# Minibinder replacements at the surface of a MarR family regulator

The target is a DNA-binding MarR family transcriptional regulator from Paeniglutamicibacter.

Target sequence: MEISRVAQQADPATGGVDAMSELRNAVVESRRLVQQVLPVLRASELSLEEWLILDVLAVSEGLSMNEIGTATRASNATLSRHVDALVGRSLAYREVAFDDRRKLVVFLSPRGRALFDSITHNLLTLADSTA

Starting binder sequence: SKKAVLAFAKEFLAFLKKLKKFLKKSDIDFDDLIDLVDKYIKFAEKVIKKLEDADDEDEDEEENARFFRGLIGSIYNLQQALEAAIAKHQ

A model of the two together, with the target as the first chain:
């Protein structure tokens, strides 16, 4: 009883110590949840963020960079780099928006759609086998 | 594959609920992160309900793929938010 009272003291410096551990544990667990899809994406030379960009392009008729960022919730700092990579592989292409010469619109290319469909098939096959 | 996506959604939901419980107990202000977790809880619950209500005979593979991709995207966005919270409080 009273011996354990020393262990109950509030410590402002450590008030968040379990918080940081638990956040790091949550990061580890979230990585584990997506681990099974990464090999399929890597075999197609795609990062997870690049695949998510292809996903939003696949269900739209072109998106501005801002729209892609909103739909994928990707940081703007990395978004341009990933779109550049997709364009460099001819999986996506940019055009100036018809209604605004300063606005770039990104489209999924026919090659990009074919790759996206192939990845989608492979991922669903993998998910079934892990059941 | 509806079964596989459903199992994945349930695993994600369990993870989200555990995380929310921890975040609400913390002395640190995690309101923005809790709001994000709540959003993904609602999304995961929607996916589970839709998949459980779906007719087993006429499986919609495109819808299942869309749900799976949405779950993965949610996890990725959550990872980014968690890492940002860690960096902010170091």
């Amino acid at each position: 009883m009273e011996i354990s009272r020393v262990a109950q003291q509030a410590d402002p410096a450590t008030g968040g110590v379990d918080a940081m551990s638990e956040l790091r544990n949550a990061v580890v667990e979230s990585r584990r949840l997506v681990q099974q899809v990464l090999p399929v994406l890597r075999a197609s030379e795609l990062s997870l963020e690049e695949w998510l960009i292809l996903d939003v392009l696949a269900v739209s008729e072109g998106l501005s960079m801002n729209e892609i960022g909103t739909a994928t919730r990707a940081s703007n700092a990395t978004l341009s780099r990933h779109v550049d990579a997709l364009v460099g592989r001819s999986l996506a292409y940019r055009e100036v928006a018809f209604d605004d010469r300063r606005k770039l619109v990104v489209f999924l290319s026919p090659r990009g759609r074919a790759l996206f469909d192939s990845i989608t098939h492979n991922l669903l096959t993998l998910a079934d086998s892990t059941a | 594959s509806k079964k596989a996506v459903l199992a994945f959604a349930k695993e994600f939901l369990a993870f989200l609920k555990k995380l929310k419980k921890f975040l609400k107990k913390s002395d640190i202000d995690f309101d923005d992160l809790i709001d994000l977790v709540d959003k993904y809880i609602k999304f995961a619950e929607k996916v589970i309900k839709k998949l459980e209500d779906a007719d087993d005979e006429d499986e919609d593979e495109e819808e299942n793929a869309r749900f799976f991709r949405g779950l993965i995207g949610s996890i990725y966005n959550l990872q980014q938010a968690l890492e940002a919270a860690i960096a902010k409080h170091q």

The effect of each sequence change is inferred from modeling, so structures and outcomes alike are computed rather than measured.

## The binder's third helix and its neighbors

The first candidate, p.Asn77Ala, shortens a binder residue that rests against target Arg73. When it is modeled, the complex is essentially unaffected, and the starting design is retained. Ala77 still touches Arg73, suggesting that the amide is dispensable, although binder Tyr76 loses its hydrogen bond to target Glu49.

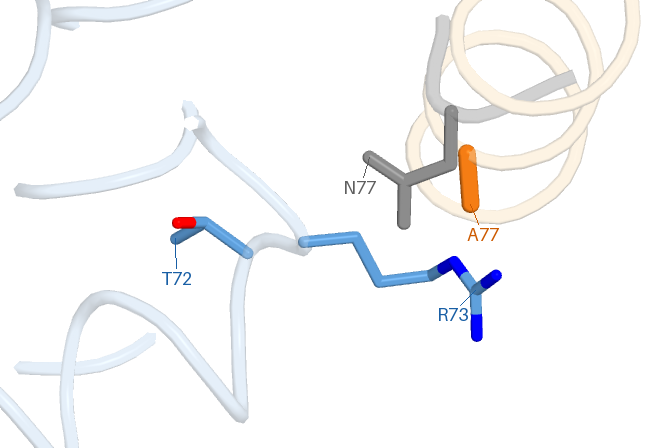
The p.Asn77Ala site beside target Thr72 and Arg73, with the old side chain gray, the new one orange and target residues blue. The close-ups each come from a single predicted structure, whose polar contacts are dashed; a bond that most other predictions lack is treated as absent in the text.

The next candidate combines p.Ala4Tyr, p.Ile72Leu and p.Ile75Leu. On the target, Ala4 touches Ala127; Ile72 touches Val34, Val37 and Trp51; and Ile75 touches Ser30, Leu33 and Val34. This combination is flagged as probably looser than the starting design and is dropped. Tyr4 adds contacts with target Gln36 and Thr130, Leu75 keeps the same partners, and Leu72 loses Val34. Altered branching may fit less well, but no replacement is isolated.

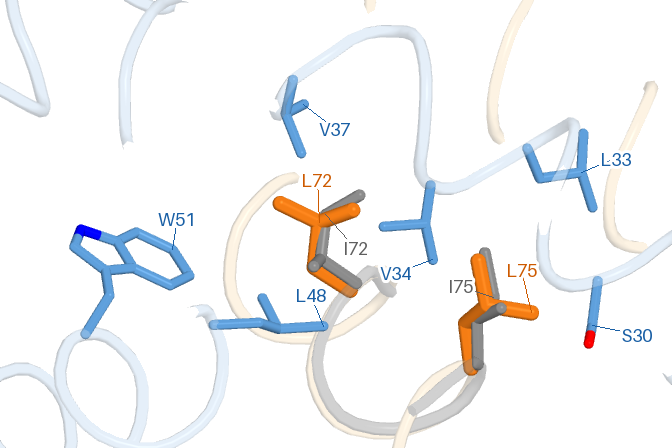
Replacements p.Ile72Leu and p.Ile75Leu facing target Leu33, Val34, Val37 and Trp51.

Replacement p.Gln79Leu removes an amide that hydrogen-bonds to both the side chain and backbone of target Ser30. The takeaway is that predicted binding deteriorates, so Gln79 stays. Leucine lies against target Val27, Ser30 and Arg31 but cannot supply those bonds, which likely explains the loss.

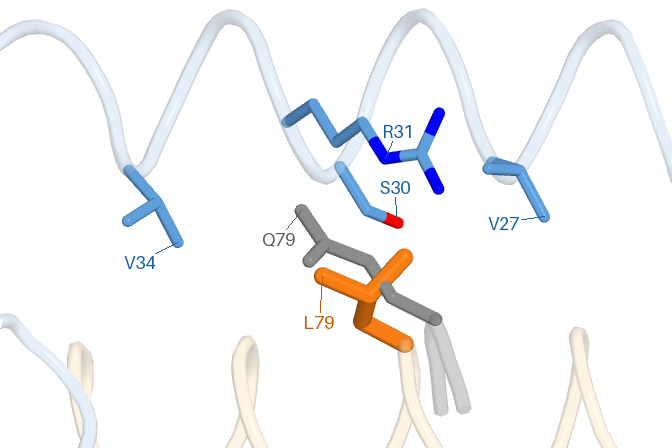
Replacement p.Gln79Leu among target Val27, Ser30, Arg31 and Val34.

Replacements p.Phe22Glu, p.Leu82Trp and p.Ile86Glu alter residues that cover, respectively, target Ala19 and Glu22, Ala26 and Val27, and Leu23 and Arg24. The prediction is a far worse binder, which is discarded. The model finds no reliable placement for it. Two new charges and a bulky ring on a largely nonpolar strip are all plausible causes.

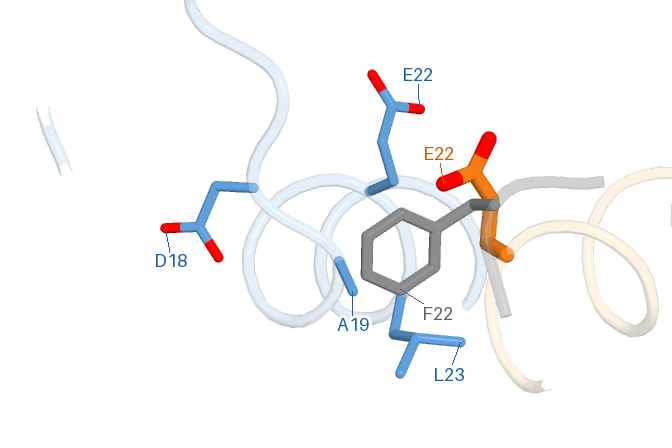
Replacement p.Phe22Glu near target Asp18, Ala19, Glu22 and Leu23.

The pair p.Ala4Pro and p.Ile75Val revisits the binder's contacts with target Ala127 and with Ser30, Leu33 and Val34. For this variant, predicted affinity improves, making it the best design so far. Pro4 also reaches target Leu124, Val75 keeps all three partners, and binder Glu11 hydrogen-bonds to target Gln36 while no longer sitting near the like-charged Glu29. Proline may suit the start of the helix and valine a snug site, but their contributions cannot be separated.

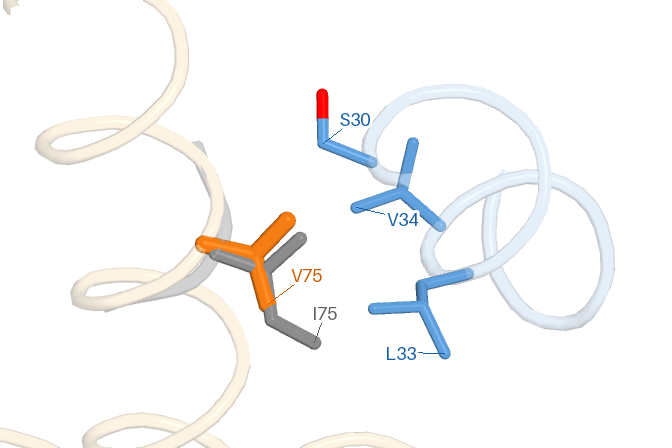
Replacement p.Ile75Val against target Ser30, Leu33 and Val34.

## The Trp51 patch and the flanking contacts

Replacements p.Phe8Glu and p.Arg69Tyr come next. Binder Phe8 lies against target Leu33 and Gln36, while Arg69 covers target Trp51 and Phe116 and forms a salt bridge with Asp55. When the pair is modeled, the complex is strongly destabilized, and neither is kept. No dependable binding arrangement emerges. A carboxylate beside Leu33 or a rigid ring beside Trp51 could be responsible.

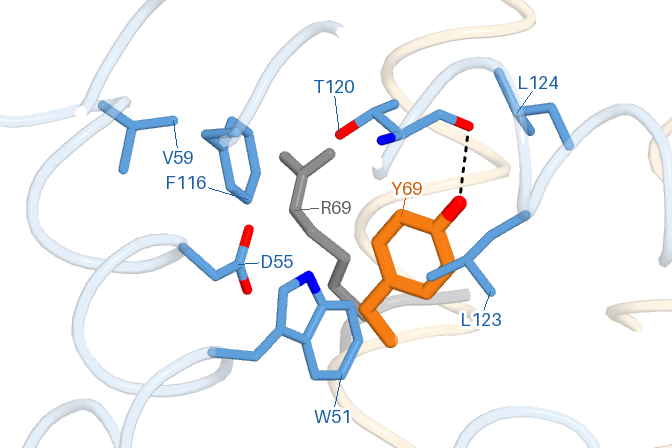
Replacement p.Arg69Tyr near target Trp51, Asp55, Phe116 and Thr120.

The same two residues, with the same contacts, are next changed by p.Phe8Asp and p.Arg69Lys. This candidate is flagged as probably much looser than the best design so far and is set aside. Asp8 hydrogen-bonds to target Gln36 but leaves Leu33, and Lys69 touches Trp51, Phe116 and Thr120 without the salt bridge. Both pairs put an acid in place of Phe8, making it a shared suspect.

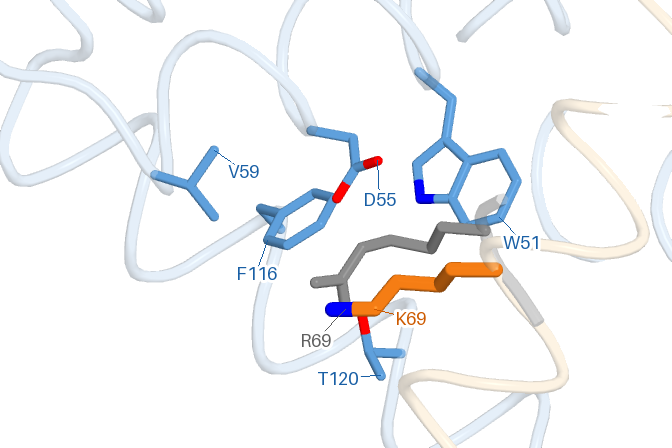
Replacement p.Arg69Lys near target Trp51, Asp55, Phe116 and Thr120.

Another candidate carries p.Phe22Met, p.Asp27Leu and p.Glu61Ile. Binder Phe22 touches target Ala19 and Glu22, Asp27 has no persistent partner, and Glu61 touches target Leu124. Here predicted binding holds steady, and the replacements are not adopted. Met22 retains only Glu22, Leu27 grazes target Thr14 and Gly15, and Ile61 grazes Leu124. The new nonpolar groups probably bury too little surface to matter.

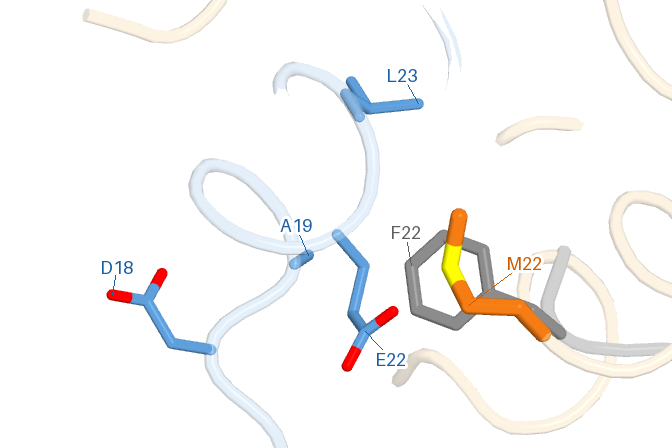
Replacement p.Phe22Met near target Asp18, Ala19, Glu22 and Leu23.

Replacements p.Arg69Ser, p.Tyr76Ala and p.Asn77Ala shrink three side chains. On the target, Arg69 engages Trp51, Asp55 and Phe116; Tyr76 touches Leu48, Glu49 and Leu52; and Asn77 touches Arg73. The prediction is a better binder, and all three carry forward. Ser69 keeps Trp51, Ala76 keeps both leucines, and Ala77 meets Leu52 and Thr72. Binder Asp32 gains a salt bridge with target Arg73, so the bridge to Asp55 proves dispensable in this setting. Smaller residues may let the helix settle closer, although p.Asn77Ala alone made no difference earlier.

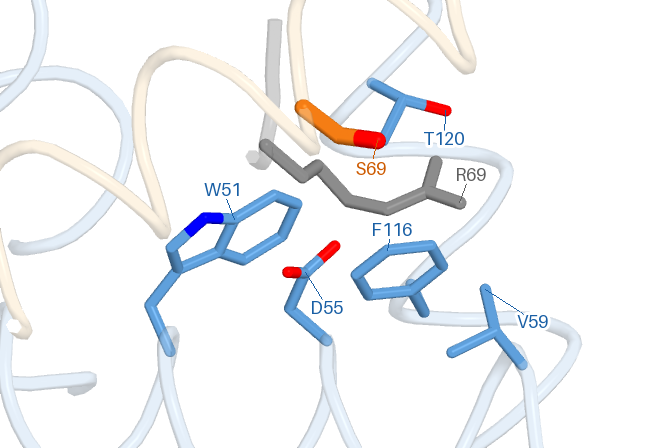
Replacement p.Arg69Ser near target Trp51, Asp55 and Phe116.

## The Arg73 loop and the surface around Leu33

The pair p.Asp32Gln and p.Val75Asp alters that new bridge to target Arg73 and the packing against target Ser30 and Val34. For this variant, predicted affinity declines sharply, and it is rejected. Gln32 has no lasting partner. Asp75 hydrogen-bonds to Ser30 but places a charge against Leu33 and Val34, where shedding its bound water is probably costly.

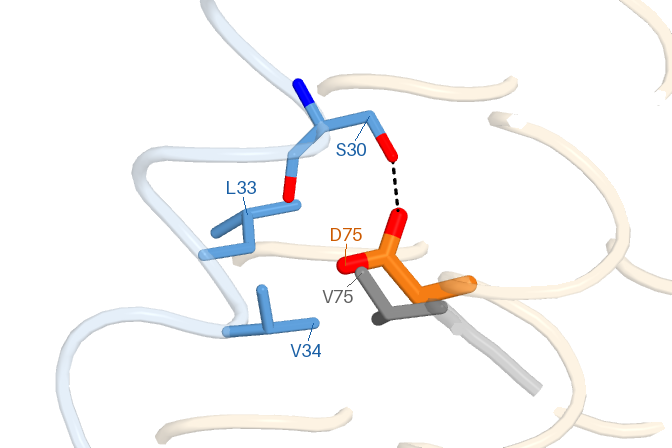
Replacement p.Val75Asp against target Ser30, Leu33 and Val34.

Replacements p.Leu36Gln and p.Leu82Lys exchange binder leucines that touch target Arg73 and target Ala26 and Val27, respectively. When they are modeled, the complex is greatly destabilized, so both leucines remain. The binder's position becomes uncertain, leaving no contacts to interpret. Polar side chains may disrupt either the nonpolar interface or the binder's own packing.

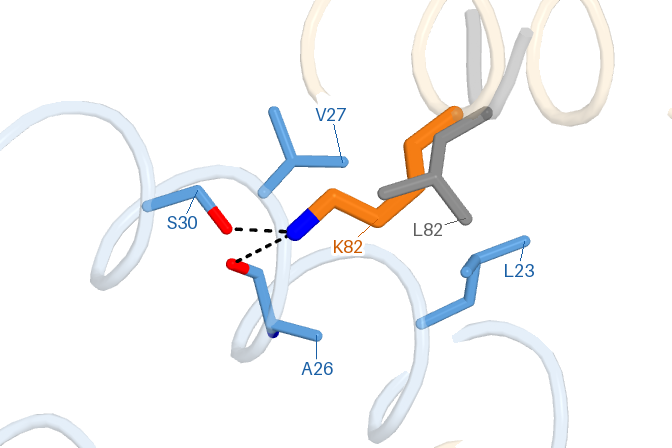
Replacement p.Leu82Lys near target Leu23, Ala26, Val27 and Ser30.

Replacement p.Phe12Gly removes a ring that only brushes target Leu33. It is flagged as probably far looser than the best design so far and is not kept. Gly12 remains marginal to the interface, yet the binder's Asp32 bridge to Arg73 and Gln79 bond to Ser30 disappear. Phe12 likely supports the binder's fold, where glycine would leave a cavity and weaken the helix.

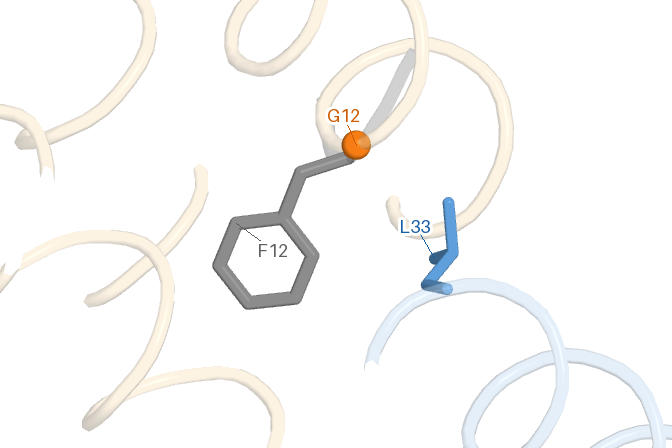
Replacement p.Phe12Gly beside target Leu33.

## The Leu123 and Trp51 surfaces and the binder's second helix

Replacement p.Phe68Tyr adds a hydroxyl to a ring lying against target Leu123, Leu124 and Ala127. The takeaway is that predicted binding improves, and this becomes the best design so far. Tyr68 keeps the same partners, while binder Ile72 gains contact with target Trp51 and Ala77 loses Leu52. No new hydrogen bond appears, and the contacts do not clearly explain the gain.

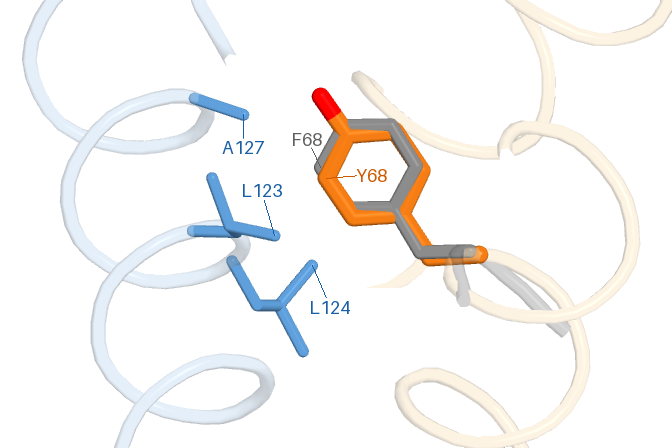
Replacement p.Phe68Tyr against target Leu123, Leu124 and Ala127.

Replacement p.Ser69Val alters a residue touching only target Trp51. The prediction is no appreciable change in binding, so serine stays. Val69 also reaches target Thr120, suggesting that this site accepts a small side chain whether polar or nonpolar.

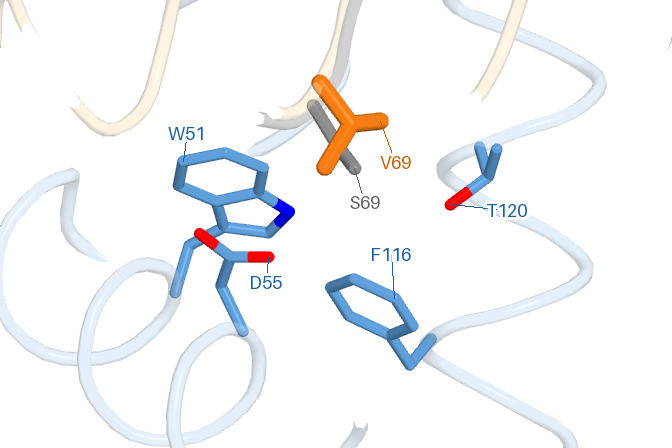
Replacement p.Ser69Val near target Trp51, Asp55, Phe116 and Thr120.

The pair p.Asp32Glu and p.Ile72Met lengthens the acid paired with target Arg73 and unbranches the residue touching target Val37 and Trp51. For this variant, predicted affinity holds steady, and neither replacement is adopted. Glu32 loses the bridge and Met72 keeps only Trp51. New contacts from binder Ala65 to target Thr120 and Leu124 may compensate, or the bridge may contribute little.

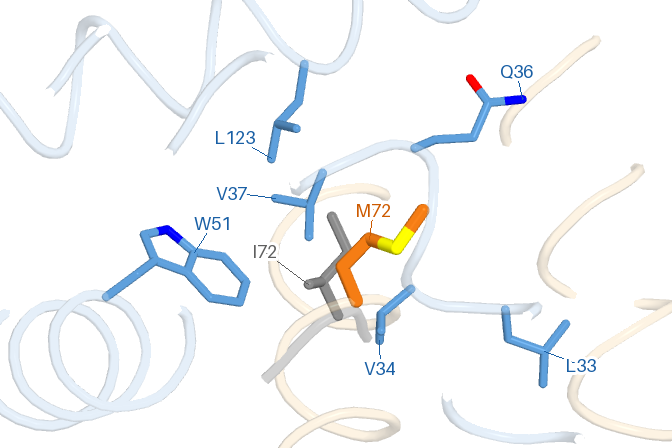
Replacement p.Ile72Met near target Val34, Val37, Trp51 and Leu123.

Replacement p.Leu33Ile changes a binder residue in faint contact with target Leu23. When it is modeled, the complex is about as stable as before, and leucine is retained. Ile33 makes no consistent target contact, so this conservative exchange probably has little to disturb.

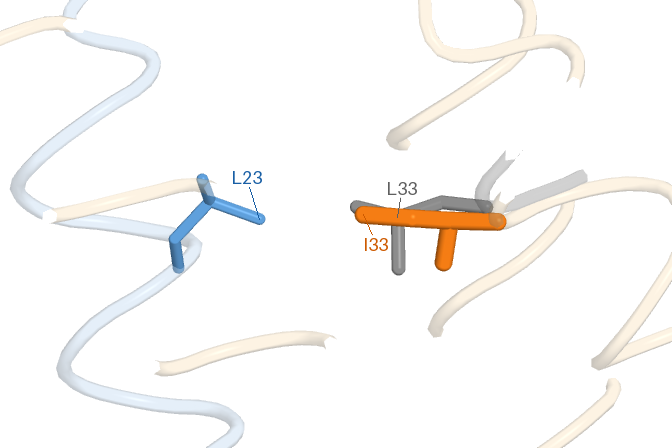
Replacement p.Leu33Ile near target Leu23.

## What the predictions favor

The overall best design carries p.Ala4Pro, p.Phe68Tyr, p.Arg69Ser, p.Ile75Val, p.Tyr76Ala and p.Asn77Ala. It has a confidently modeled interface and is predicted to bind far better than the starting design.

Final binder sequence: SKKPVLAFAKEFLAFLKKLKKFLKKSDIDFDDLIDLVDKYIKFAEKVIKKLEDADDEDEDEEENARFYSGLIGSVAALQQALEAAIAKHQ

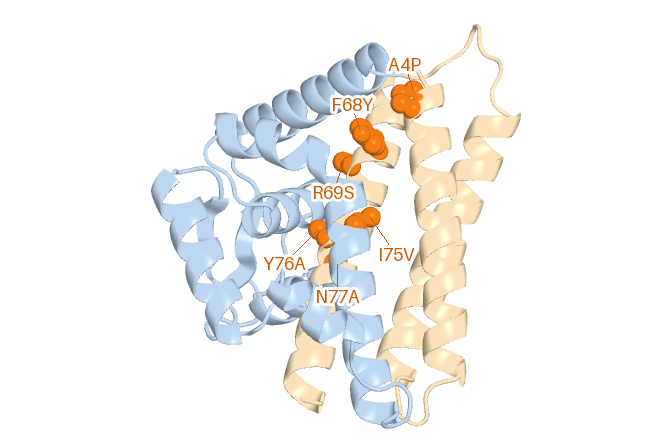
The final complex, with the target pale blue, the binder pale orange and side chains that differ from the start shown as orange spheres.

The predictions favor nonpolar coverage of the target helix from Ala19 to Val37, supplied by binder Phe8, Phe15, Phe22, Ile72, Val75, Leu82 and Ile86. Within this surface, Gln79 provides a hydrogen bond to target Ser30, and Glu83 pairs with target Arg31. Tyrosine is preferred over phenylalanine at binder position 68, against target Leu123, Leu124 and Ala127, with Pro4 nearby.

Small residues at binder positions 69, 76 and 77 are favored as a set, facing target Trp51, Leu48, Leu52 and Thr72. Binder Leu36 and Asp32 meet target Arg73, although that salt bridge appears optional.

The models argue against removing the Phe12 ring or making position 79 nonpolar. Charges at binder positions 8, 22, 75, 82 and 86 are also best avoided, though each appears only alongside other replacements.